Editing a minibinder against ribosome maturation factor RimP

The target is ribosome maturation factor RimP from Streptococcus pneumoniae serotype 4.

Target sequence: MDAIATIVELVREVVEPVIEAPFELVDIEYGKIGSDMILSIFVDKPEGITLNDTADLTEIISPVLDTIKPDPFPEQYFLEITSPGLERPLKTKDAVAGAVGKYIHVGLYQAIDKQKVFEGTLLAFEEDELTMEYMDKTRKKTVQIPYSLVSKARLAVKL

Starting binder sequence: QKFSKKRRIIFGPMLNLAYFPPNSPEYKAAEEFNKSLMKLSDEAVKKGFTKKAVEKARKELIAIMKEIIKKFPDNEYFREYLALLEN

In silico complex, binder last:
Amino acid sequence: MDAIATIVELVREVVEPVIEAPFELVDIEYGKIGSDMILSIFVDKPEGITLNDTADLTEIISPVLDTIKPDPFPEQYFLEITSPGLERPLKTKDAVAGAVGKYIHVGLYQAIDKQKVFEGTLLAFEEDELTMEYMDKTRKKTVQIPYSLVSKARLAVKL
Amino acid sequence: QKFSKKRRIIFGPMLNLAYFPPNSPEYKAAEEFNKSLMKLSDEAVKKGFTKKAVEKARKELIAIMKEIIKKFPDNEYFREYLALLEN
Repeated sequence: MDAIATIVELVREVVEPVIEAPFELVDIEYGKIGSDMILSIFVDKPEGITLNDTADLTEIISPVLDTIKPDPFPEQYFLEITSPGLERPLKTKDAVAGAVGKYIHVGLYQAIDKQKVFEGTLLAFEEDELTMEYMDKTRKKTVQIPYSLVSKARLAVKL
Repeated sequence: QKFSKKRRIIFGPMLNLAYFPPNSPEYKAAEEFNKSLMKLSDEAVKKGFTKKAVEKARKELIAIMKEIIKKFPDNEYFREYLALLEN
């Protein structure tokens, strides 16, 4: 497990227990945006997250991060409590099934048709196989992707 | 001090710059918005991260995003981001 994955797991252990209804812990990411290290804690609730909600959660989450011993963070970082919004991770088969008809981004462990990334409309998810429609230049194409090859899936914005 | 010195707070999602062509006007506007988000978050923390301080910062961020949208009215990402701020 790499250093980033270790930090994310340690953070999850202390954060998940303090995220209570109506909030849902959706995902945790730790990485660079530009020159800044960002710890992103994605949360949601049925009616949508407000900025006041993120502020309330910041006051709950920030202290529990200080309980992780020894301190796992190698340098200064920004804490971002936010909603996944337009890019919600699809981390389970049920989440993928629920995204049928939506525009998604899928990364693969191994290439299919010389591509490790597909971005397009999820047409179906049946028998653990995704059927996606995507654009190859000006042509619409369809690809079948076994779920076992999916390294990352999320909702995406068609630009 | 309410929060650890090692940790700085951002109360809202940073704009994902990967959605914009590098060095485009949209990219630069998003980059400047992220700087404003960091600055206003720091100011709210300095004021004790109270609900009043956070609400003031939210209103300022909304105003900034509305000005960006005037420049880029066809950009769906900016409009959907504004909806997150106003929610």

All structures and binding outcomes here are computed predictions, not laboratory measurements.

1. Problem: How does the binder variant Tyr19Leu/Arg58Trp/Leu85Gly compare with the start? Solution: It scores about level, so the start remains the working design. In a binder loop, Leu19 still touches target Leu159 but lacks the hydroxyl for tyrosine's hydrogen bonds to target Glu87 and Arg154, suggesting that these are dispensable. Binder Trp58 rests on target Leu51 as arginine does, and binder position 85 makes no lasting contact.

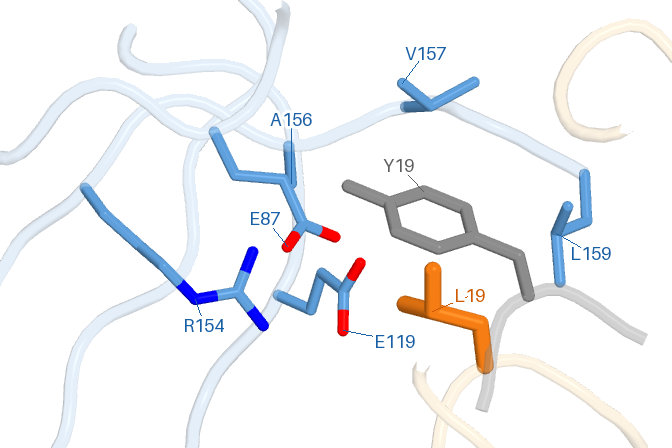
Tyr19Leu near target Glu87, Arg154 and Leu159, with the old side chain gray, the new one orange and target residues blue. Dashes in these pictures mark polar contacts in a single prediction; the discussion ignores those that don't recur across predictions.

2. Problem: What does Ser4Leu/Met38Ile/Val54Ile do? Solution: It is predicted to bind slightly better and becomes the working design. In the binder's second helix, the larger Ile54 keeps target Ala55 and also reaches target Leu51, plausibly burying more nonpolar surface. Binder Ile38 takes over methionine's contact with target Phe78, while binder Leu4 finds no steady partner. No edit can be credited alone.

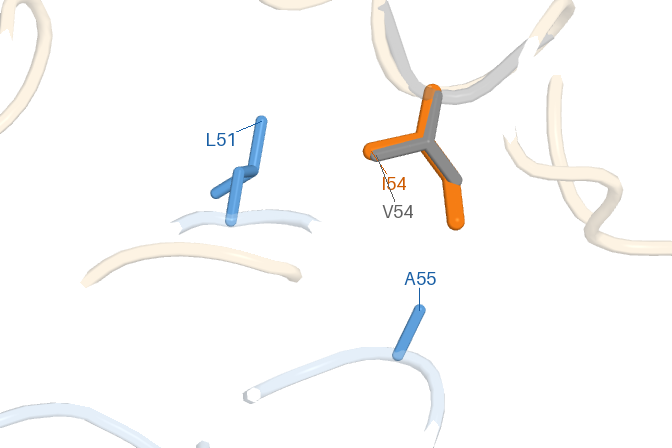
Val54Ile beside target Leu51 and Ala55, with the old binder laid onto the new pose.

3. Problem: How does Arg8Phe/Gly12Arg/Glu80Gln fare? Solution: Predicted affinity is lower, and the edits are dropped. On the binder's strand, Phe8 keeps the backbone pairing with target Tyr77 and Leu79 but loses arginine's hydrogen bond to target Gln76. Binder Arg12 gains a bond to target Thr54, and binder Gln80 stays against target Leu86. The cost may lie in the lost bond or in giving up glycine's flexibility.

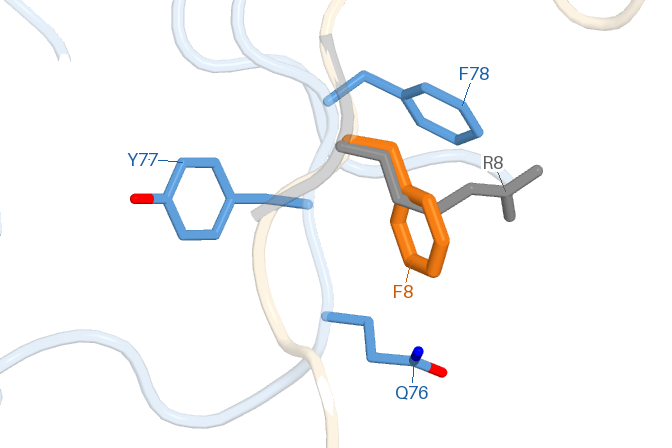
Arg8Phe with target Gln76, Tyr77 and Phe78.

4. Problem: What follows from Asn16Arg/Leu84Phe? Solution: The variant scores far above the working design and replaces it. Where binder Asn16 has no regular partner, arginine extends from the loop to touch target Ile33, hydrogen-bond to target Ser40 and form a salt bridge with target Glu80. In the binder's third helix, Leu84 only grazes the target, whereas Phe84 covers target Ile49, Thr50 and Leu51. Charge pairing and the broad ring may both contribute.

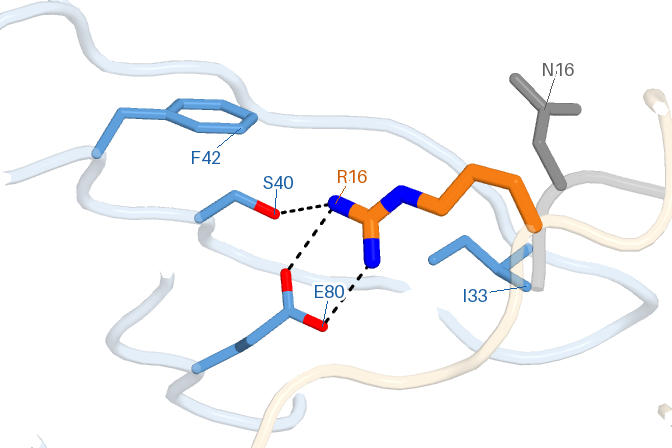
Asn16Arg among target Ile33, Ser40, Phe42 and Glu80.

5. Problem: Where does Met14Arg/Phe49Met/Phe84Leu stand? Solution: Predicted affinity is about unchanged, and the working design stays. Binder Arg14 gains a salt bridge to target Glu80 while binder Arg16 loses its own and pairs with target Glu29, perhaps an even exchange. Binder Met49 lacks the ring's contact with target Thr58. Binder Leu84 here holds the same patch as phenylalanine and adds a backbone hydrogen bond to target Leu51.

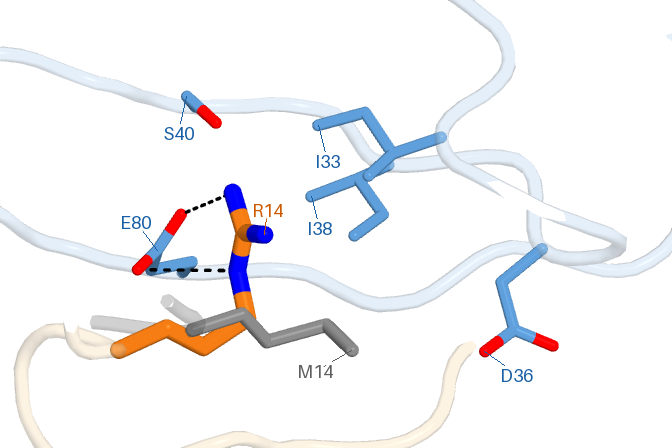
Met14Arg near target Ile33, Ile38 and Glu80.

6. Problem: What is the effect of Lys6Ile/Leu17Val/Tyr19Phe? Solution: The variant is predicted to bind worse and is set aside. Just before the binder's strand, Ile6 lies against the target but cannot supply lysine's salt bridge to target Asp71 or its hydrogen bond to the backbone of target Phe73. The binder's shorter Val17 loses target Ile33, while its Phe19 keeps target Val157. The losses at either position could matter.

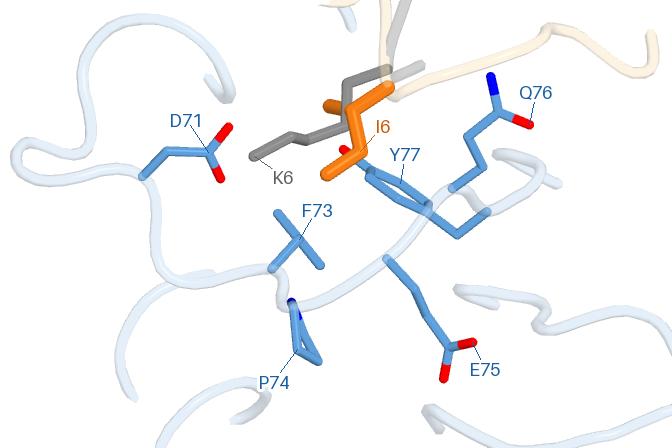
Lys6Ile with target Asp71, Phe73, Glu75 and Tyr77.

7. Problem: How does Lys6Met/Ile9Thr/Asn34Asp compare? Solution: It scores far below the working design and is discarded. Uncharged binder Met6 also forfeits the bonds to target Asp71 and Phe73. Binder Thr9 still meets target Thr58, and binder position 34 only skims target Ile33 either way. A polar threonine may suit the strand poorly, but the contacts do not fully explain so large a drop.

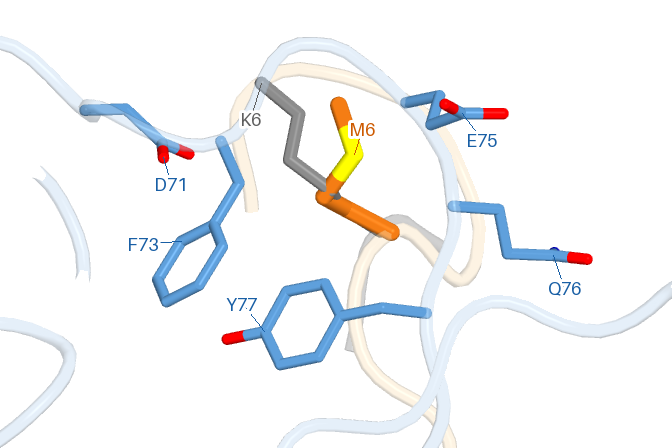
Lys6Met near target Asp71, Phe73 and Glu75.

8. Problem: What happens with Arg7Lys/Ile10Leu/Ile64Arg? Solution: Predicted affinity is higher, and all three edits are carried forward. On the binder's strand, Lys7 preserves the bonds to target Ser62 and Asp66 but no longer leans on target Leu65 or Leu79. Binder Leu10 keeps target Phe78 and leaves target Glu80, and binder Arg64 has no stable target contact. These changes offer no clear reason for the gain.

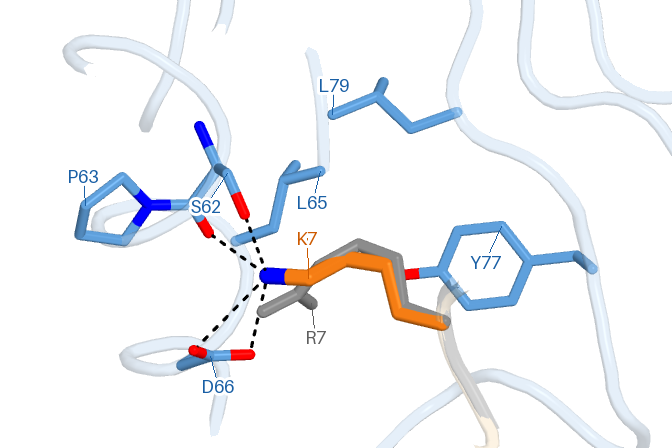
Arg7Lys among target Ser62, Leu65, Asp66 and Tyr77.

9. Problem: How does Ile69Val/Phe84Leu affect the complex? Solution: The pair is predicted to destabilize it and is not kept. Binder position 69 has no steady partner before or after. Binder Leu84 now only brushes target Ile49 and Leu51, where phenylalanine sits snugly. Since leucine holds this patch in variant 5, it seems able to fit, but less dependably than the larger ring.

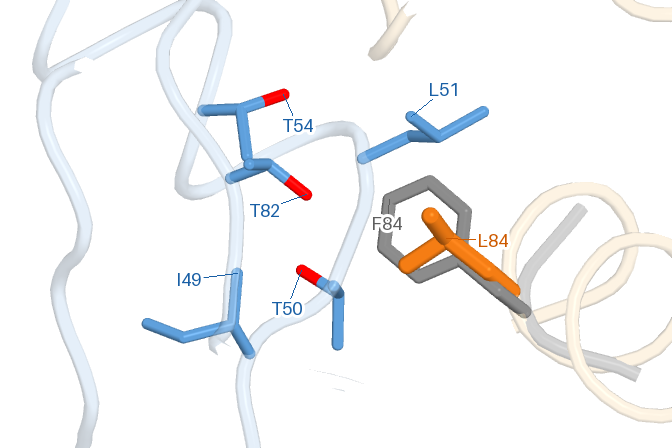
Phe84Leu beside target Ile49, Thr50 and Leu51.

10. Problem: What does Lys5Ala/Lys6Asn/Lys7Val do? Solution: It scores below the working design, which stands. Binder Asn6 loses the salt bridge to target Asp71, and binder Val7 loses the one to target Asp66 along with the hydrogen bonds to target Ser62. New contacts from binder Ala5 to target Asp71 and Phe73 apparently cannot make up for removing positive charge beside this acidic surface.

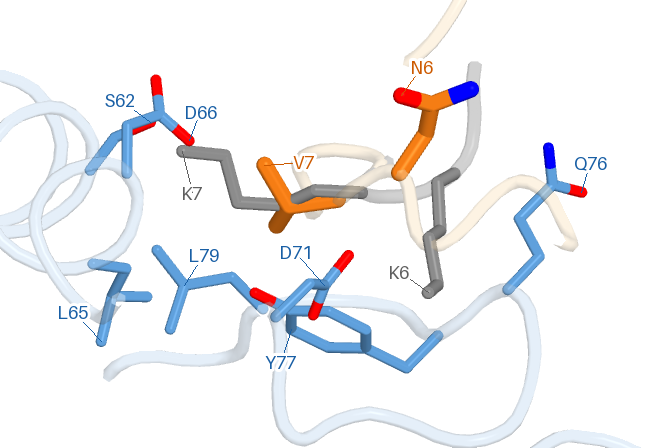
Lys7Val and Lys6Asn with target Ser62, Asp66, Asp71 and Tyr77.

11. Problem: How does Lys5Pro/Lys39Ala/Glu80Asp fare? Solution: It is predicted to stabilize the complex slightly and becomes the working design. In the binder's third helix, Asp80 trades glutamate's contact with target Leu86 for a salt bridge to target Arg88. Binder Pro5 gains a backbone hydrogen bond to target Gln76 and may stiffen its loop. Either could help, while binder position 39 remains without a firm contact.

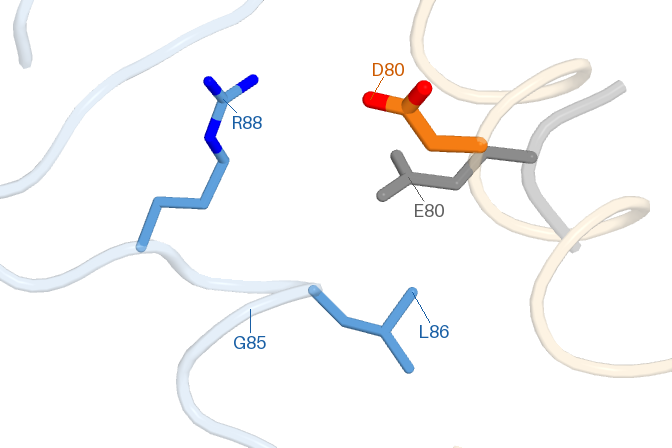
Glu80Asp near target Gly85, Leu86 and Arg88.

12. Problem: What follows from Lys7Trp/Met14Asn? Solution: Predicted affinity is far lower, so neither edit is kept. Bulky binder Trp7 meets target Leu65 but offers target Asp66 only a hydrogen bond in place of a salt bridge. Binder Asn14 adds a hydrogen bond to target Glu80 but gives up methionine's nonpolar contact with target Ile38. The whole binder also shifts, possibly to accommodate the ring.

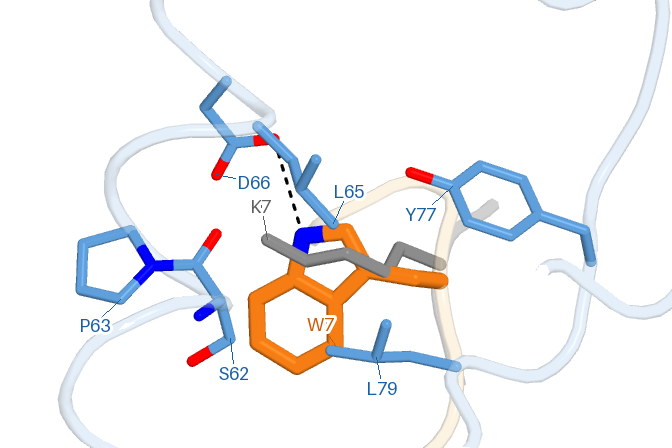
Lys7Trp among target Ser62, Leu65, Asp66 and Tyr77.

13. Problem: Where does Leu17Tyr/Ile38Glu stand? Solution: It is predicted to bind about as well, and the working design is unchanged. In the binder's loop, Tyr17 keeps target Ile33 and extends to target Gly34. Binder Glu38 still lies against target Phe78 but brings a negative charge near target Asp36. Added contact and repulsion may cancel, or both may be minor.

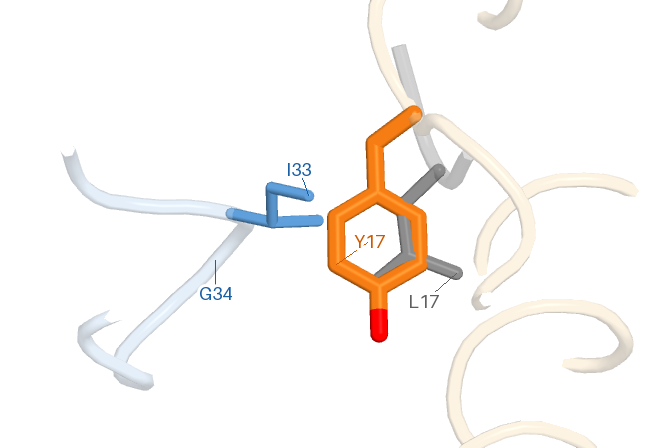
Leu17Tyr beside target Ile33 and Gly34.

14. Problem: What is the effect of Leu10Ile/Arg16Asn/Phe84Leu? Solution: This return to three starting residues is predicted to bind worse and is dropped. Binder Asn16 hydrogen-bonds to target Arg154 but loses arginine's salt bridges, which by now involve both target Glu80 and Glu87. Binder Leu84 retains only target Leu86, while binder Ile10 regains target Glu80. The result supports variant 4 without separating its two edits.

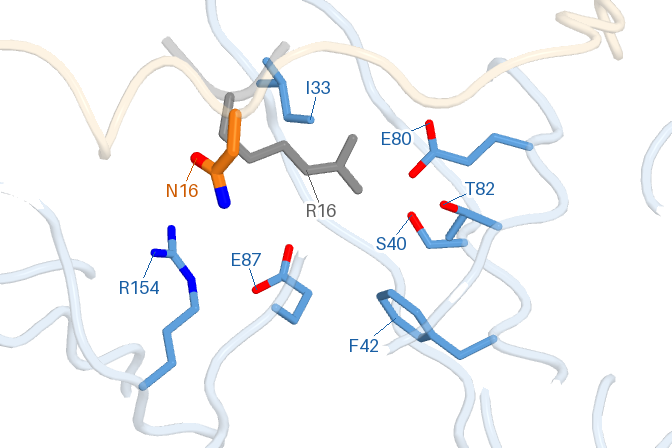
Arg16Asn with target Ser40, Glu80, Glu87 and Arg154.

15. Problem: How does Ile9Val/Ile38Leu/Asp80Val compare? Solution: It scores below the working design and is left behind. Binder Val9 still touches target Thr58 and Leu79, and binder Leu38 still touches target Phe78. Binder Val80 exchanges the salt bridge to target Arg88 for contact with target Leu86. That lost charge pair is a plausible cost, although subtler changes in fit could also count.

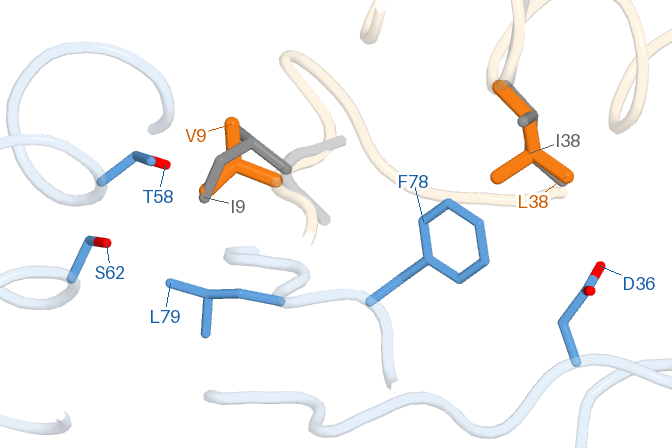
Ile9Val and Ile38Leu near target Thr58, Phe78 and Leu79.

16. Problem: What happens with Met14Asn/Tyr19Trp/Phe84Asp? Solution: The edits are predicted to destabilize the complex greatly and are rejected. Binder Asp84 abandons target Ile49, Thr50 and Leu51 and sits near the like charge of target Glu87. Binder Asn14 again loses target Ile38. Binder Trp19 spreads onto target Pro89 and Lys152, apparently too little to offset making two nonpolar positions polar.

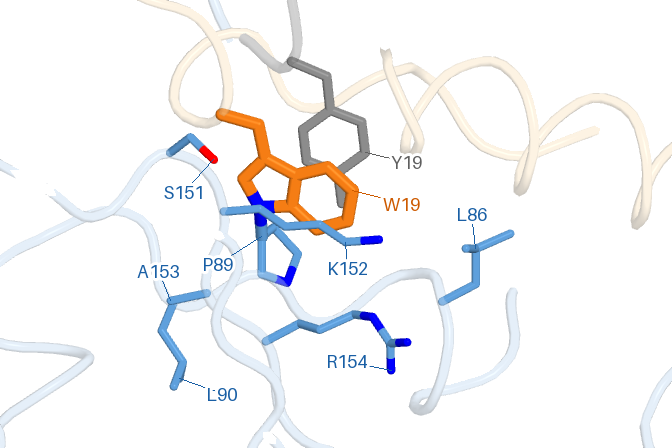
Tyr19Trp beside target Pro89, Lys152 and Arg154.

17. Problem: What does Lys7Leu/Arg16His/Asp80Leu do? Solution: It is predicted to bind far worse, and the working design stays. Every edit removes charge pairing: binder Leu7 with target Asp66, binder His16 with target Glu80 and Glu87, and binder Leu80 with target Arg88. Both leucines find nonpolar neighbors, but these seem poor substitutes for the salt bridges.

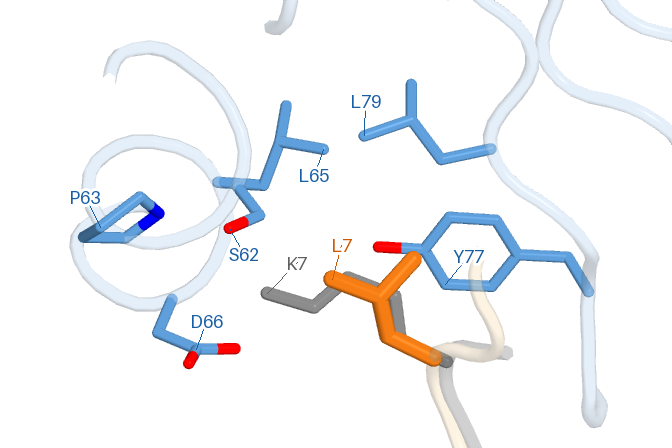
Lys7Leu among target Ser62, Asp66, Tyr77 and Leu79.

The best design overall is variant 11, which includes the edits of variants 2, 4 and 8. It is predicted to bind far better than the start, and its interface is modelled with confidence.

Final binder sequence: QKFLPKKRILFGPMLRLAYFPPNSPEYKAAEEFNKSLIALSDEAVKKGFTKKAIEKARKELIARMKEIIKKFPDNEYFRDYLAFLEN

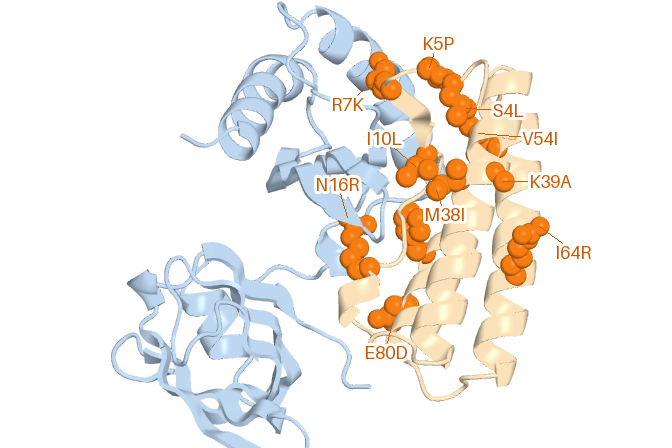
The final complex, with the target pale blue, the binder pale orange and side chains that differ from the start as orange spheres.

The predictions favor a binder whose residues 6 to 10 pair, backbone to backbone, with target Tyr77 and Leu79. Around this strand they favor complementary charges: binder Lys6 and Lys7 for target Asp71 and Asp66, the long binder Arg16 for target Glu80 and Glu87, and binder Asp80 for target Arg88. Binder Arg8 adds a hydrogen bond to target Gln76.

They also favor nonpolar side chains with enough reach: binder Phe84 over target Ile49, Thr50 and Leu51, binder Ile9 by target Thr58 and Leu79, binder Leu10 and Ile38 on target Phe78, and binder Met14 and Leu17 by target Ile33.

Because edits always come in groups, each preference is an inference. On that basis, the predictions argue against neutralizing the binder's paired charges, even for extra nonpolar contact, shrinking its Phe84, or placing short polar side chains at its positions 9, 14 and 84.